The target is human RING finger and SPRY domain-containing protein 1 (RSPRY1), and the binder is an antibody Fv, with residues numbered sequentially along each chain.

Target sequence: LFLKEGRQLTYEKVNLSSIRAMLNSNDVSEYLKISPHGLEARCDASSFESVRCTFCVDAGVWYYEVTVVTSGVMQIGWATRDSKFLNHEGYGIGDDEYSCAYDGCRQLIWYNARSKPHIHPCWKEGDTVGFLLDLNEKQMIFFLNGNQLPPEKQVFSSTVSGFFAAASFMSYQQCEFNFGAKPF

Starting design: VH: QVQLQESGPGLVKPSQTLSLTCSFSGFSLSTEGVGVGWIRQPSGKGLEWLAHIDWDDYKYYNPSLKSRLTISKDTSKNQVSLKITSVTAADTAVYFCARSPYWGYYFDSWGQGTLVTVSS VL: DIQMTQSTSSLSASVGDRVTITCRASQSIYSYLNWYQQKPGKAVKLLIYWASTLQSGVPSRFSGSGSGTDYTLTISSLQQEDFATYFCQQGYDDPWTFGQGTKLEIK

In silico complex, binder last:
């Protein structure tokens, strides 16, 4: 609670409809760097570093995008509050039953630390990755440059709380988030 | 060599429960990403997917029949079972089981099928 | 549910012909389209998965193409053993639905 002074420049207090959508500098693993505008993250450590965004969604249909700045290993998707950042053990978003993530470097979908291949090509710098959460139909859909994959449903069997946009980064990986400030 | 074989009663009376067993060899349902599905084909008609079970026991049912279907597996026996309750003449078909590899829902190995007739 | 339509129920051709069988989905399925061959008295055989990937052991005269809602199976030079019924199937979203089939017969 008192680590707020340095981080309040990048984090708005949770106050419902006035919450600015950004990465949460108060909900981040130890060595992940978050930009001042809160929309870009980069890992400079040897551990697998994670973050959640500032808002939790528990109803409706939600969508965000990420621009790939570096094309290495990142696991980007959705996580509940119960997902834990085990950054020193190599576990990130998608590595527990409370999160599901897209990996465009290794061409995998991650859930409960299990990977499944997807048919998208490896992502490249400048690619746009989309993340849809449908809480009405209880499914997640991942996109690469508008090209969608089959819905992911298994994460909903274990979750009882709302979801945050979330990501994990290998060393020197970087991406930029768009929660709707820019047109999709 | 992957092989699957269906077994069932052949003849079932209306309103009874149809029980089918898929026995397979050449793969294990403990392998990540692997699943087994049931598909049926009424005489002279197309194929209808019924149910599917993955290696981690996650189950899928055709919504049009979901209230009547139960799929289960016994990994140690290399078997998958399907039950269909309250059968009618519309359930008369050849029933197939088939393997899905690689997290894909394509069926790369099929059994020969077993005919089940629902008749008084 | 995603409906799969094979508009041609029967097709006549001769050995050596190039044959194309079509399949249309009621919505985009993003290349999660599979093709099967069924002969009387034989197990159903997978030919093509994910629109264009040839299953191991299937002759190279078989190929698949398409995207979005429209997909095709092509046999480049028809052989005697290719006379069968062909089904498409979408693997995009459950229930995983099949087309009605296209029967390929000797002309």
């Amino acid at each position: 609670l008192f680590l707020k002074e340095g981080r309040q420049l990048t984090y708005e207090k949770v106050n419902l409809s006035s919450i600015r959508a950004m990465l949460n500098s108060n909900d981040v693993s130890e060595y992940l760097k978050i930009s001042p505008h809160g929309l870009e993250a980069r890992c400079d450590a040897s551990s697998f570093e994670s973050v959640r965004c500032t808002f939790c969604v528990d109803a409706g249909v939600w969508y965000y995008e990420v621009t790939v700045v570096t094309s290495g290993v990142m696991q980007i998707g959705w996580a509940t509050r119960d997902s834990k950042f085990l950054n020193h053990e190599g576990y990130g978003i998608g590595d527990d039953e409370y999160s599901c993530a897209y990996d465009g470097c290794r061409q995998l979908i991650w859930y409960n630390a299990r990977s499944k291949p997807h048919i998208h090509p490896c992502w490249k710098e400048g690619d746009t990755v989309g993340f849809l959460l449908d809480l009405n139909e209880k499914q997640m859909i991942f996109f690469l440059n508008g090209n969608q994959l089959p819905p992911e449903k298994q994460v909903f069997s274990s979750t009882v709380s709302g979801f945050f946009a979330a990501a994990s980064f290998m060393s020197y990986q970087q991406c930029e988030f768009n929660f709707g400030a820019k047109p999709f | 060599q992957v092989q699957l074989q269906e077994s069932g009663p052949g003849l079932v009376k209306p309103s009874q429960t149809l029980s089918l067993t898929c026995s397979f060899s050449g793969f294990s349902l403990s392998t990540e990403g692997v699943g087994v599905g049931w598909i049926r084909q009424p005489s002279g008609k197309g194929l209808e997917w019924l149910a599917h079970i993955d290696w981690d026991d996650y189950k899928y049912y055709n919504p049009s029949l979901k209230s009547r279907l139960t799929i289960s597996k016994d990994t140690s026996k290399n078997q998958v079972s399907l039950k269909i309750t309250s059968v009618t003449a519309a359930d008369t078909a050849v029933y197939f089981c088939a393997r899905s590899p690689y997290w894909g829902y394509y069926f790369d190995s099929w059994g020969q099928g077993t005919l089940v007739t629902v008749s008084s | 549910d995603i409906q799969m339509t094979q508009s041609t129920s029967s097709l006549s051709a001769s050995v050596g012909d190039r044959v194309t069988i079509t399949c249309r989905a009621s919505q985009s399925i993003y290349s999660y389209l599979n093709w099967y061959q069924q002969k009387p008295g034989k197990a159903v055989k997978l030919l093509i998965y994910w629109a264009s990937t040839l299953q191991s052991g299937v002759p190279s005269r078989f190929s698949g193409s398409g995207s979005g809602t429209d997909y095709t199976l092509t046999i480049s030079s028809l052989q005697q053993e290719d006379f069968a019924t062909y089904f498409c199937q979408q693997g995009y979203d459950d229930p995983w639905t099949f087309g009605q089939g296209t029967k390929l017969e000797i002309k």

The site lies mainly along two stretches of the target. One runs from Arg114 through Pro117 on a strand and into a loop at His118 and Ile119. The other is mostly loop, including Gln148, Leu149, Pro150, Pro151 and Lys153, and ends at the helical Gln154. All structures and binding effects here are computed rather than measured, and may be mistaken.

The starting design, our first working design, has no reliable pose from which to read contacts. Does a variant with heavy Y58E, Y60V and W103Y and light D93Y do at least as well?

Result: It matches the working design, but only in being predicted to bind equally poorly. No convincing pose emerges, and the mutations are dropped.

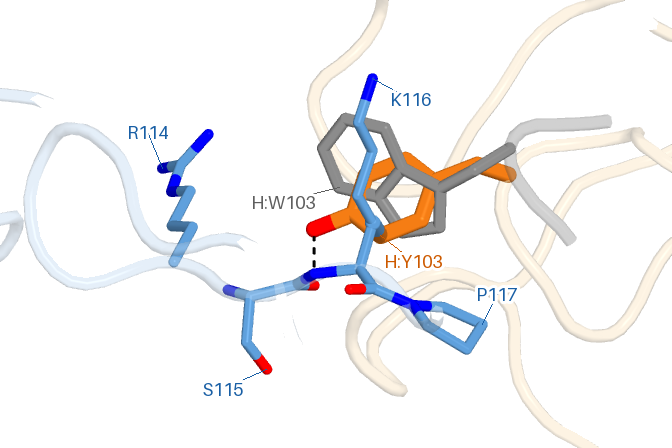
Heavy W103Y near target Arg114, Ser115, Lys116 and Pro117, with the old side chain gray, the new one orange and target residues blue. Only one of the repeated predictions is pictured each time, with dashes for its possible hydrogen bonds; the text counts only contacts that most of the models share.

Still without contacts to go on, what should we expect from heavy D54T and W55D with light Y92R?

Result: Predicted binding is comparable, and so still poor. The placement remains too uncertain to interpret, and we keep the starting design.

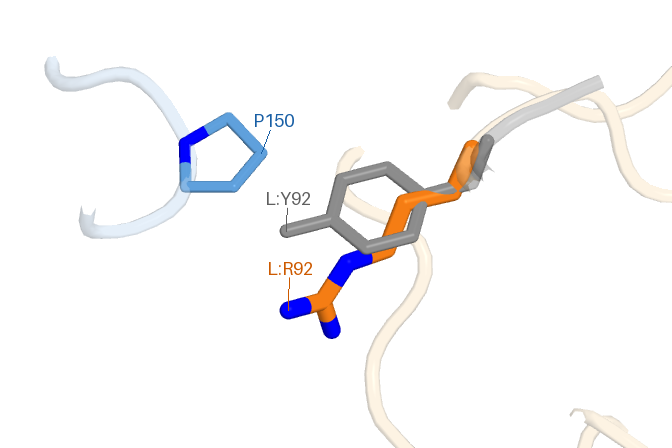
Light Y92R near target Pro150, with the old binder laid onto the new pose.

Do heavy G35Y and S100D with light W50S and G91S, made on that same design, improve, impair or maintain binding?

Result: They are predicted to improve it greatly, and this variant becomes the working design. None of the new residues holds a steady contact with the target, so contacts do not explain the gain. Replacing glycines may restrict the loops to useful shapes, but no single mutation can take the credit.

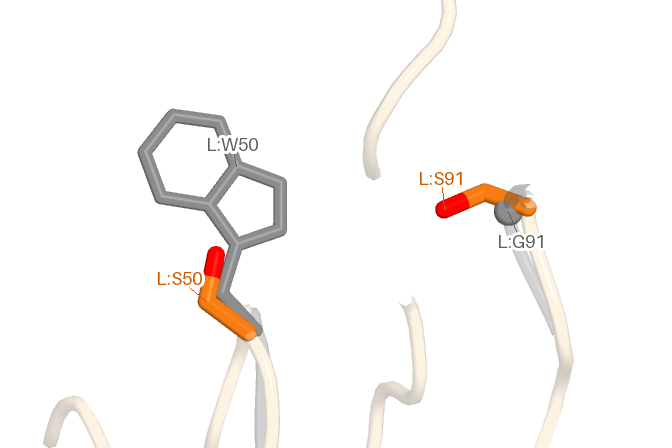
Light W50S and G91S, with the old binder laid onto the new pose and no target residue close enough to show.

Heavy D100S with light S50Y and W96Y replaces residues that have no lasting hold on the target. Is this a neutral change?

Result: No, it is predicted to be beneficial, and all three mutations are carried forward. Light Tyr50 now lies against target Ile119, while the other two remain out of contact. An aromatic ring plausibly covers this hydrophobic side chain where serine is too short, though the other mutations may contribute.

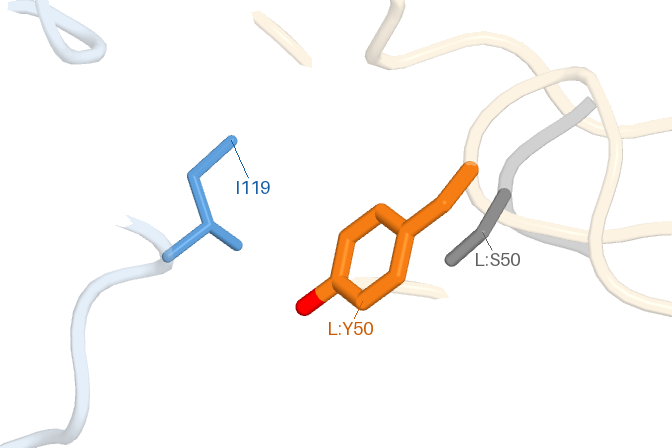
Light S50Y beside target Ile119.

Light Tyr50 rests on target Ile119, whereas heavy Lys59 and light Thr53 make no steady contact. Could heavy K59T with light Y50W and T53R weaken the interaction?

Result: Unlikely; predicted binding stays similar, and the working design is unchanged. Light Trp50 also covers Ile119, suggesting that either ring serves. Heavy Tyr58 gains packing against target Gln154 and heavy Tyr105 a hydrogen bond to the target Pro117 backbone, without evident net benefit.

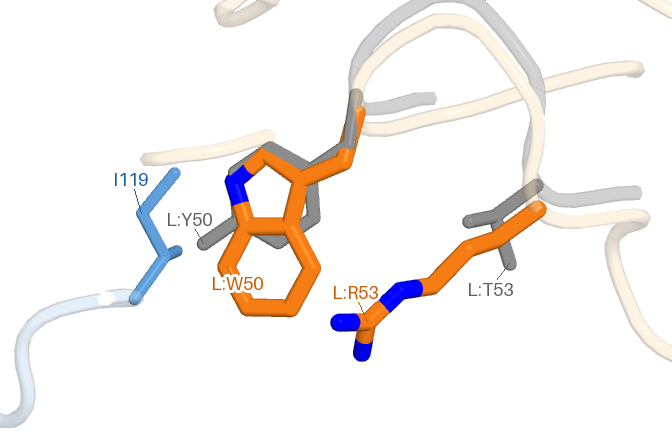
Light Y50W and T53R near target Ile119.

Now light Y50T replaces the ring on target Ile119, alongside heavy K59T and light Q89L at noncontacting positions. Does this variant at least equal the working design?

Result: No, its predicted binding falls short, and it is set aside. Light Thr50 loses the Ile119 contact. Heavy Tyr58 gains packing against target Tyr111 and Gln154, and heavy Tyr105 again bonds to the Pro117 backbone, but these apparently do not compensate. The likeliest reading is that light position 50 needs a large side chain.

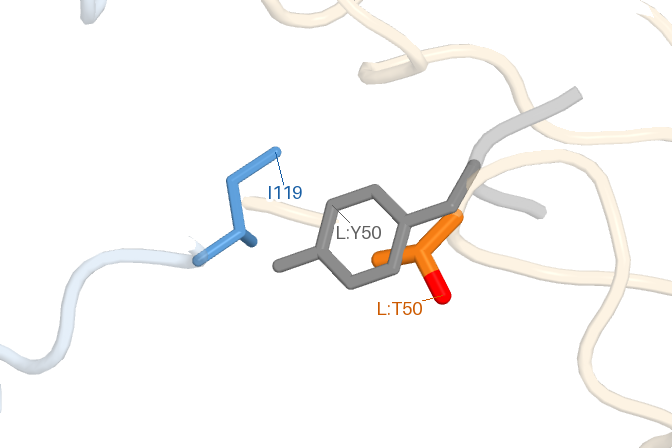
Light Y50T beside target Ile119.

Light Asp94 forms a salt bridge with target Lys153, while heavy Gly104 and light Tyr96 have no regular partner on the target. What is the outlook for heavy G104N with light D94E and Y96W?

Result: Binding is expected to be impaired, so the working design stays. Light Glu94 only grazes Lys153, and heavy Asn104 only brushes target Lys116, although heavy Tyr105 gains contacts with Lys116 and Pro117. Glutamate keeps the charge, but its extra length may spoil the salt bridge's geometry. The other mutations could share the blame.

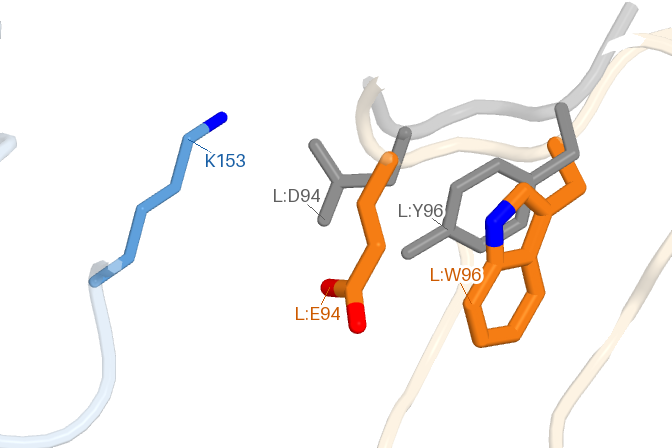
Light D94E and Y96W, shown with target Lys153.

Take light Y50W again, at the position touching target Ile119, now with heavy K59T and light Q55E at positions that lack contacts. Is binding improved, impaired or maintained?

Result: It is predicted to be maintained, and the variant is not adopted. Light Trp50 keeps the Ile119 contact and the other new residues add none, again suggesting that tyrosine and tryptophan are interchangeable here.

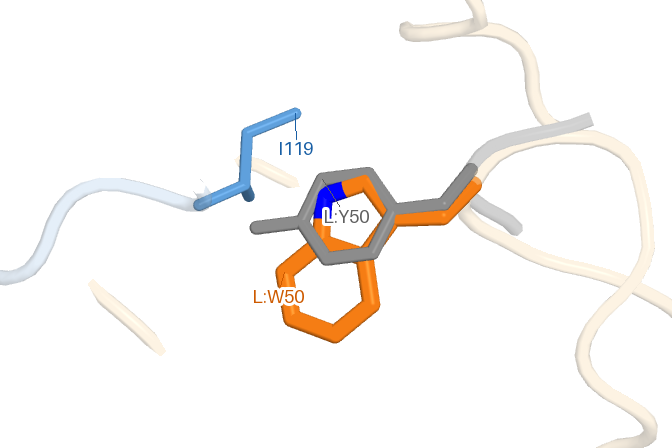
Light Y50W beside target Ile119.

Suppose heavy Y106W joins heavy K59T and light Y50W and T53R. Of the old residues, only light Tyr50 steadily touches the target, at Ile119. Is this combination neutral?

Result: No, modelled binding improves, and all four mutations enter the working design. Light Trp50 spans target His118 and Ile119, and light Arg53 just reaches Ile119. Heavy Tyr105 packs against target Pro117 and hydrogen bonds to its backbone, while light Tyr32 bonds to the Ile119 backbone. Heavy Asp56 loses its packing against target Arg114.

Since the other three mutations were about neutral together, heavy Y106W appears to make the difference in this setting. Trp106 makes no steady target contact itself, so it may work by positioning nearby loops.

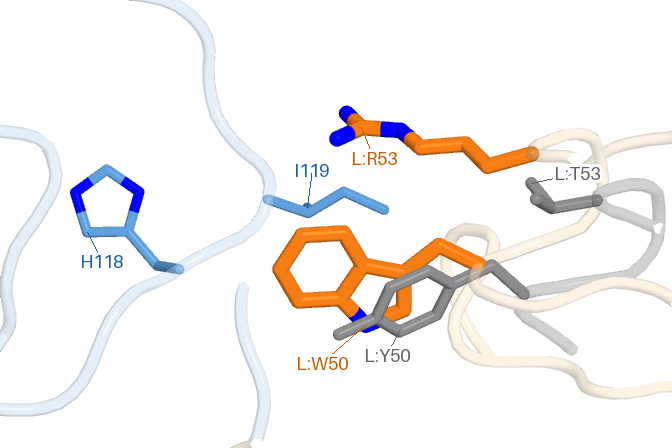
Light Y50W and T53R near target His118 and Ile119.

Light Arg53 skims target Ile119, and light Leu54 and Gln55 have no steady contacts. Could light R53T, L54R and Q55E weaken the interaction?

Result: Yes, though the predicted weakening is slight, and the working design stands. None of the new residues engages the target, and light Tyr32 loses its packing against target Leu149. That loss, or the missing touch from Arg53, may account for the small cost.

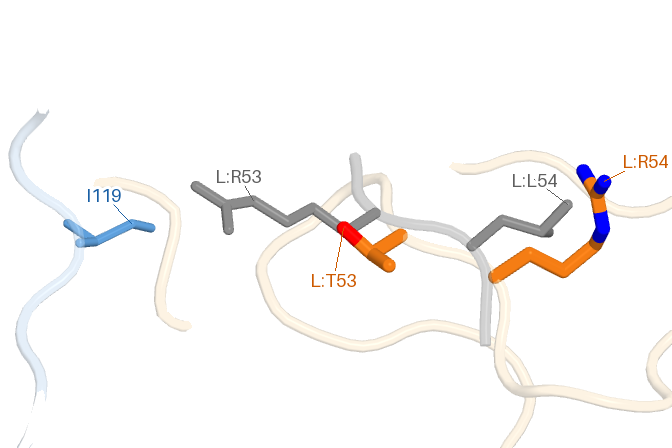
Light R53T and L54R near target Ile119.

Heavy Tyr102 lies against target Pro117, light Tyr30 both packs against and hydrogen bonds to target Gln148, and light Arg53 grazes Ile119. Does heavy Y102H with light Y30R and R53T clear the bar set by the working design?

Result: No, it is predicted to fall far short and is discarded. Heavy His102 and light Thr53 make no steady contact, and light Arg30 only brushes target Ile119, Gly146, Asn147 and Gln148. Heavy Asp56 regains packing against Arg114, but losing the close fit of both tyrosines probably outweighs it.

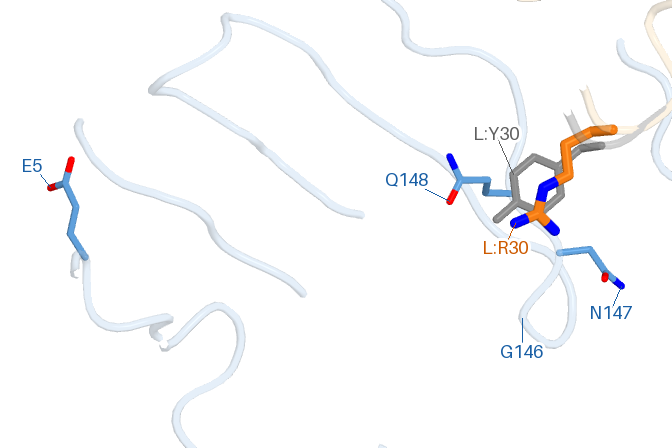
Light Y30R with target Glu5, Gly146, Asn147 and Gln148.

What should we expect from light Q55E alone, given that Gln55 has no steady partner on the target?

Result: Computed binding is comparable, and the mutation is not kept. Glu55 finds no partner either. This suggests that the earlier slight loss came from light R53T or L54R.

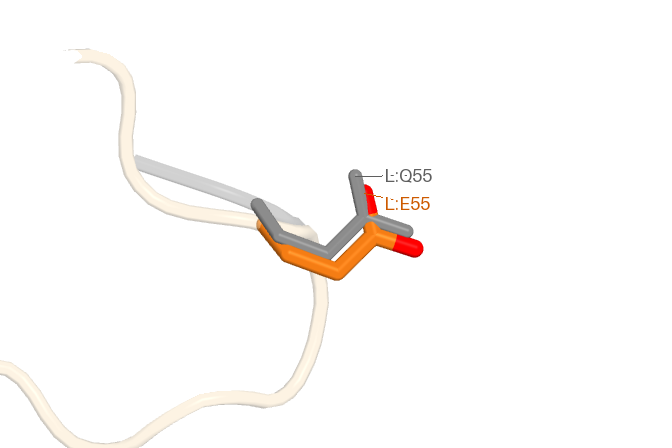
Light Q55E, with no target residue near enough to draw.

Heavy Y102H and light R53T replace the ring on target Pro117 and the arginine skimming Ile119. Does this pair improve, impair or maintain binding?

Result: It is predicted to impair binding and is dropped. Both contacts disappear. Because another variant containing R53T costs only a little, the smaller, more polar histidine is probably a poor partner for Pro117. The loss is milder than when light Y30R is included, which supports a contribution from light Tyr30 itself.

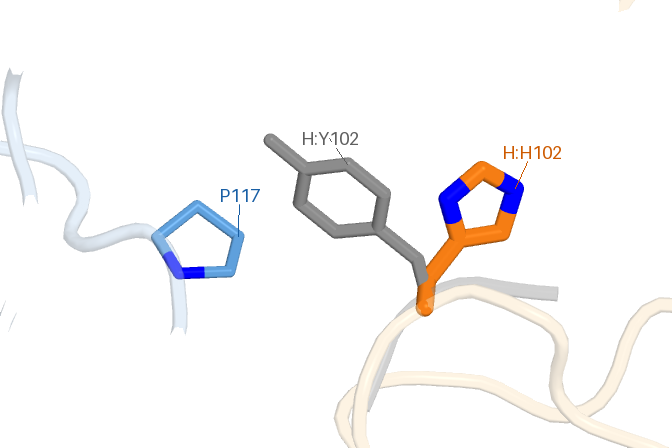
Heavy Y102H beside target Pro117.

Heavy Trp55 lies along target Arg114, and heavy Asp56 forms a salt bridge with it. Light Tyr32 bonds to the target Ile119 backbone and nestles against Ile119, Leu149 and Pro150. Are heavy W55D and D56N with light Y32T neutral?

Result: No, they are predicted to be highly detrimental and are not kept. Heavy Asp55 takes over the salt bridge and Asn56 hydrogen bonds to Arg114, while light Thr32 retains only packing against Ile119. The pose shifts: heavy Tyr58 and Tyr105 lose packing against Arg114 and Pro117 respectively, and heavy Trp103 loses its bond to the target Ser115 backbone.

Heavy Asp54 and Tyr58 gain hydrogen bonds to target Gln154 and Ser157, but heavy Lys66 approaches the like-charged target Lys153. New polar contacts seem unable to replace the aromatic packing, though the mutations' effects cannot be separated.

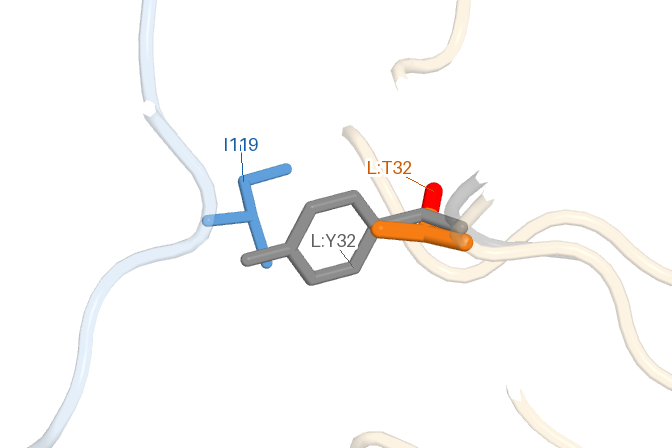
Light Y32T near target Ile119, with the old binder laid onto the new pose.

The best design overall carries heavy G35Y, K59T and Y106W and light T53R, G91S and W96Y, with heavy Ser100 and light Trp50 back as they began. Its interface is confidently modelled, and its predicted binding is far better than at the start.

Final design: VH: QVQLQESGPGLVKPSQTLSLTCSFSGFSLSTEGVYVGWIRQPSGKGLEWLAHIDWDDYTYYNPSLKSRLTISKDTSKNQVSLKITSVTAADTAVYFCARSPYWGYWFDSWGQGTLVTVSS VL: DIQMTQSTSSLSASVGDRVTITCRASQSIYSYLNWYQQKPGKAVKLLIYWASRLQSGVPSRFSGSGSGTDYTLTISSLQQEDFATYFCQQSYDDPYTFGQGTKLEIK

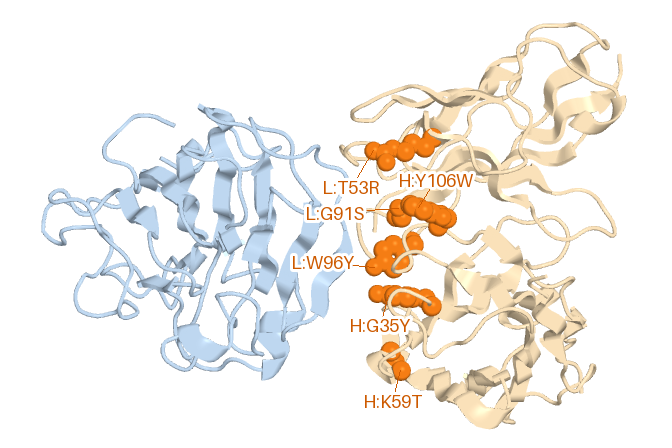
The final complex, with the target pale blue, the binder pale orange and side chains that differ from the start as orange spheres.

What, then, does this target want? The predictions favor aromatic side chains over its prolines and hydrophobic residues: tyrosine or tryptophan at light 50 for Ile119, tyrosine at light 32 for Ile119, Leu149 and Pro150, and tyrosine at heavy 102 for Pro117. They also favor light Tyr30 against target Gln148. In the model, heavy Trp103 and Tyr105 grip the strand's backbone, light Tyr92 covers target Gln148 through Pro151, and heavy Tyr58 and Tyr60 meet target Gln154, though none of these is tested alone.

The target's positive charges are met by aspartates: heavy Asp56, flanked by Trp55 and Tyr58, at Arg114, and light Asp93 and Asp94 at Lys153. The predictions argue against trading contacting rings for small or charged side chains and, less certainly, against lengthening light Asp94. They also favor keeping residues such as heavy Trp106, which seem to support the interface without steadily touching the target.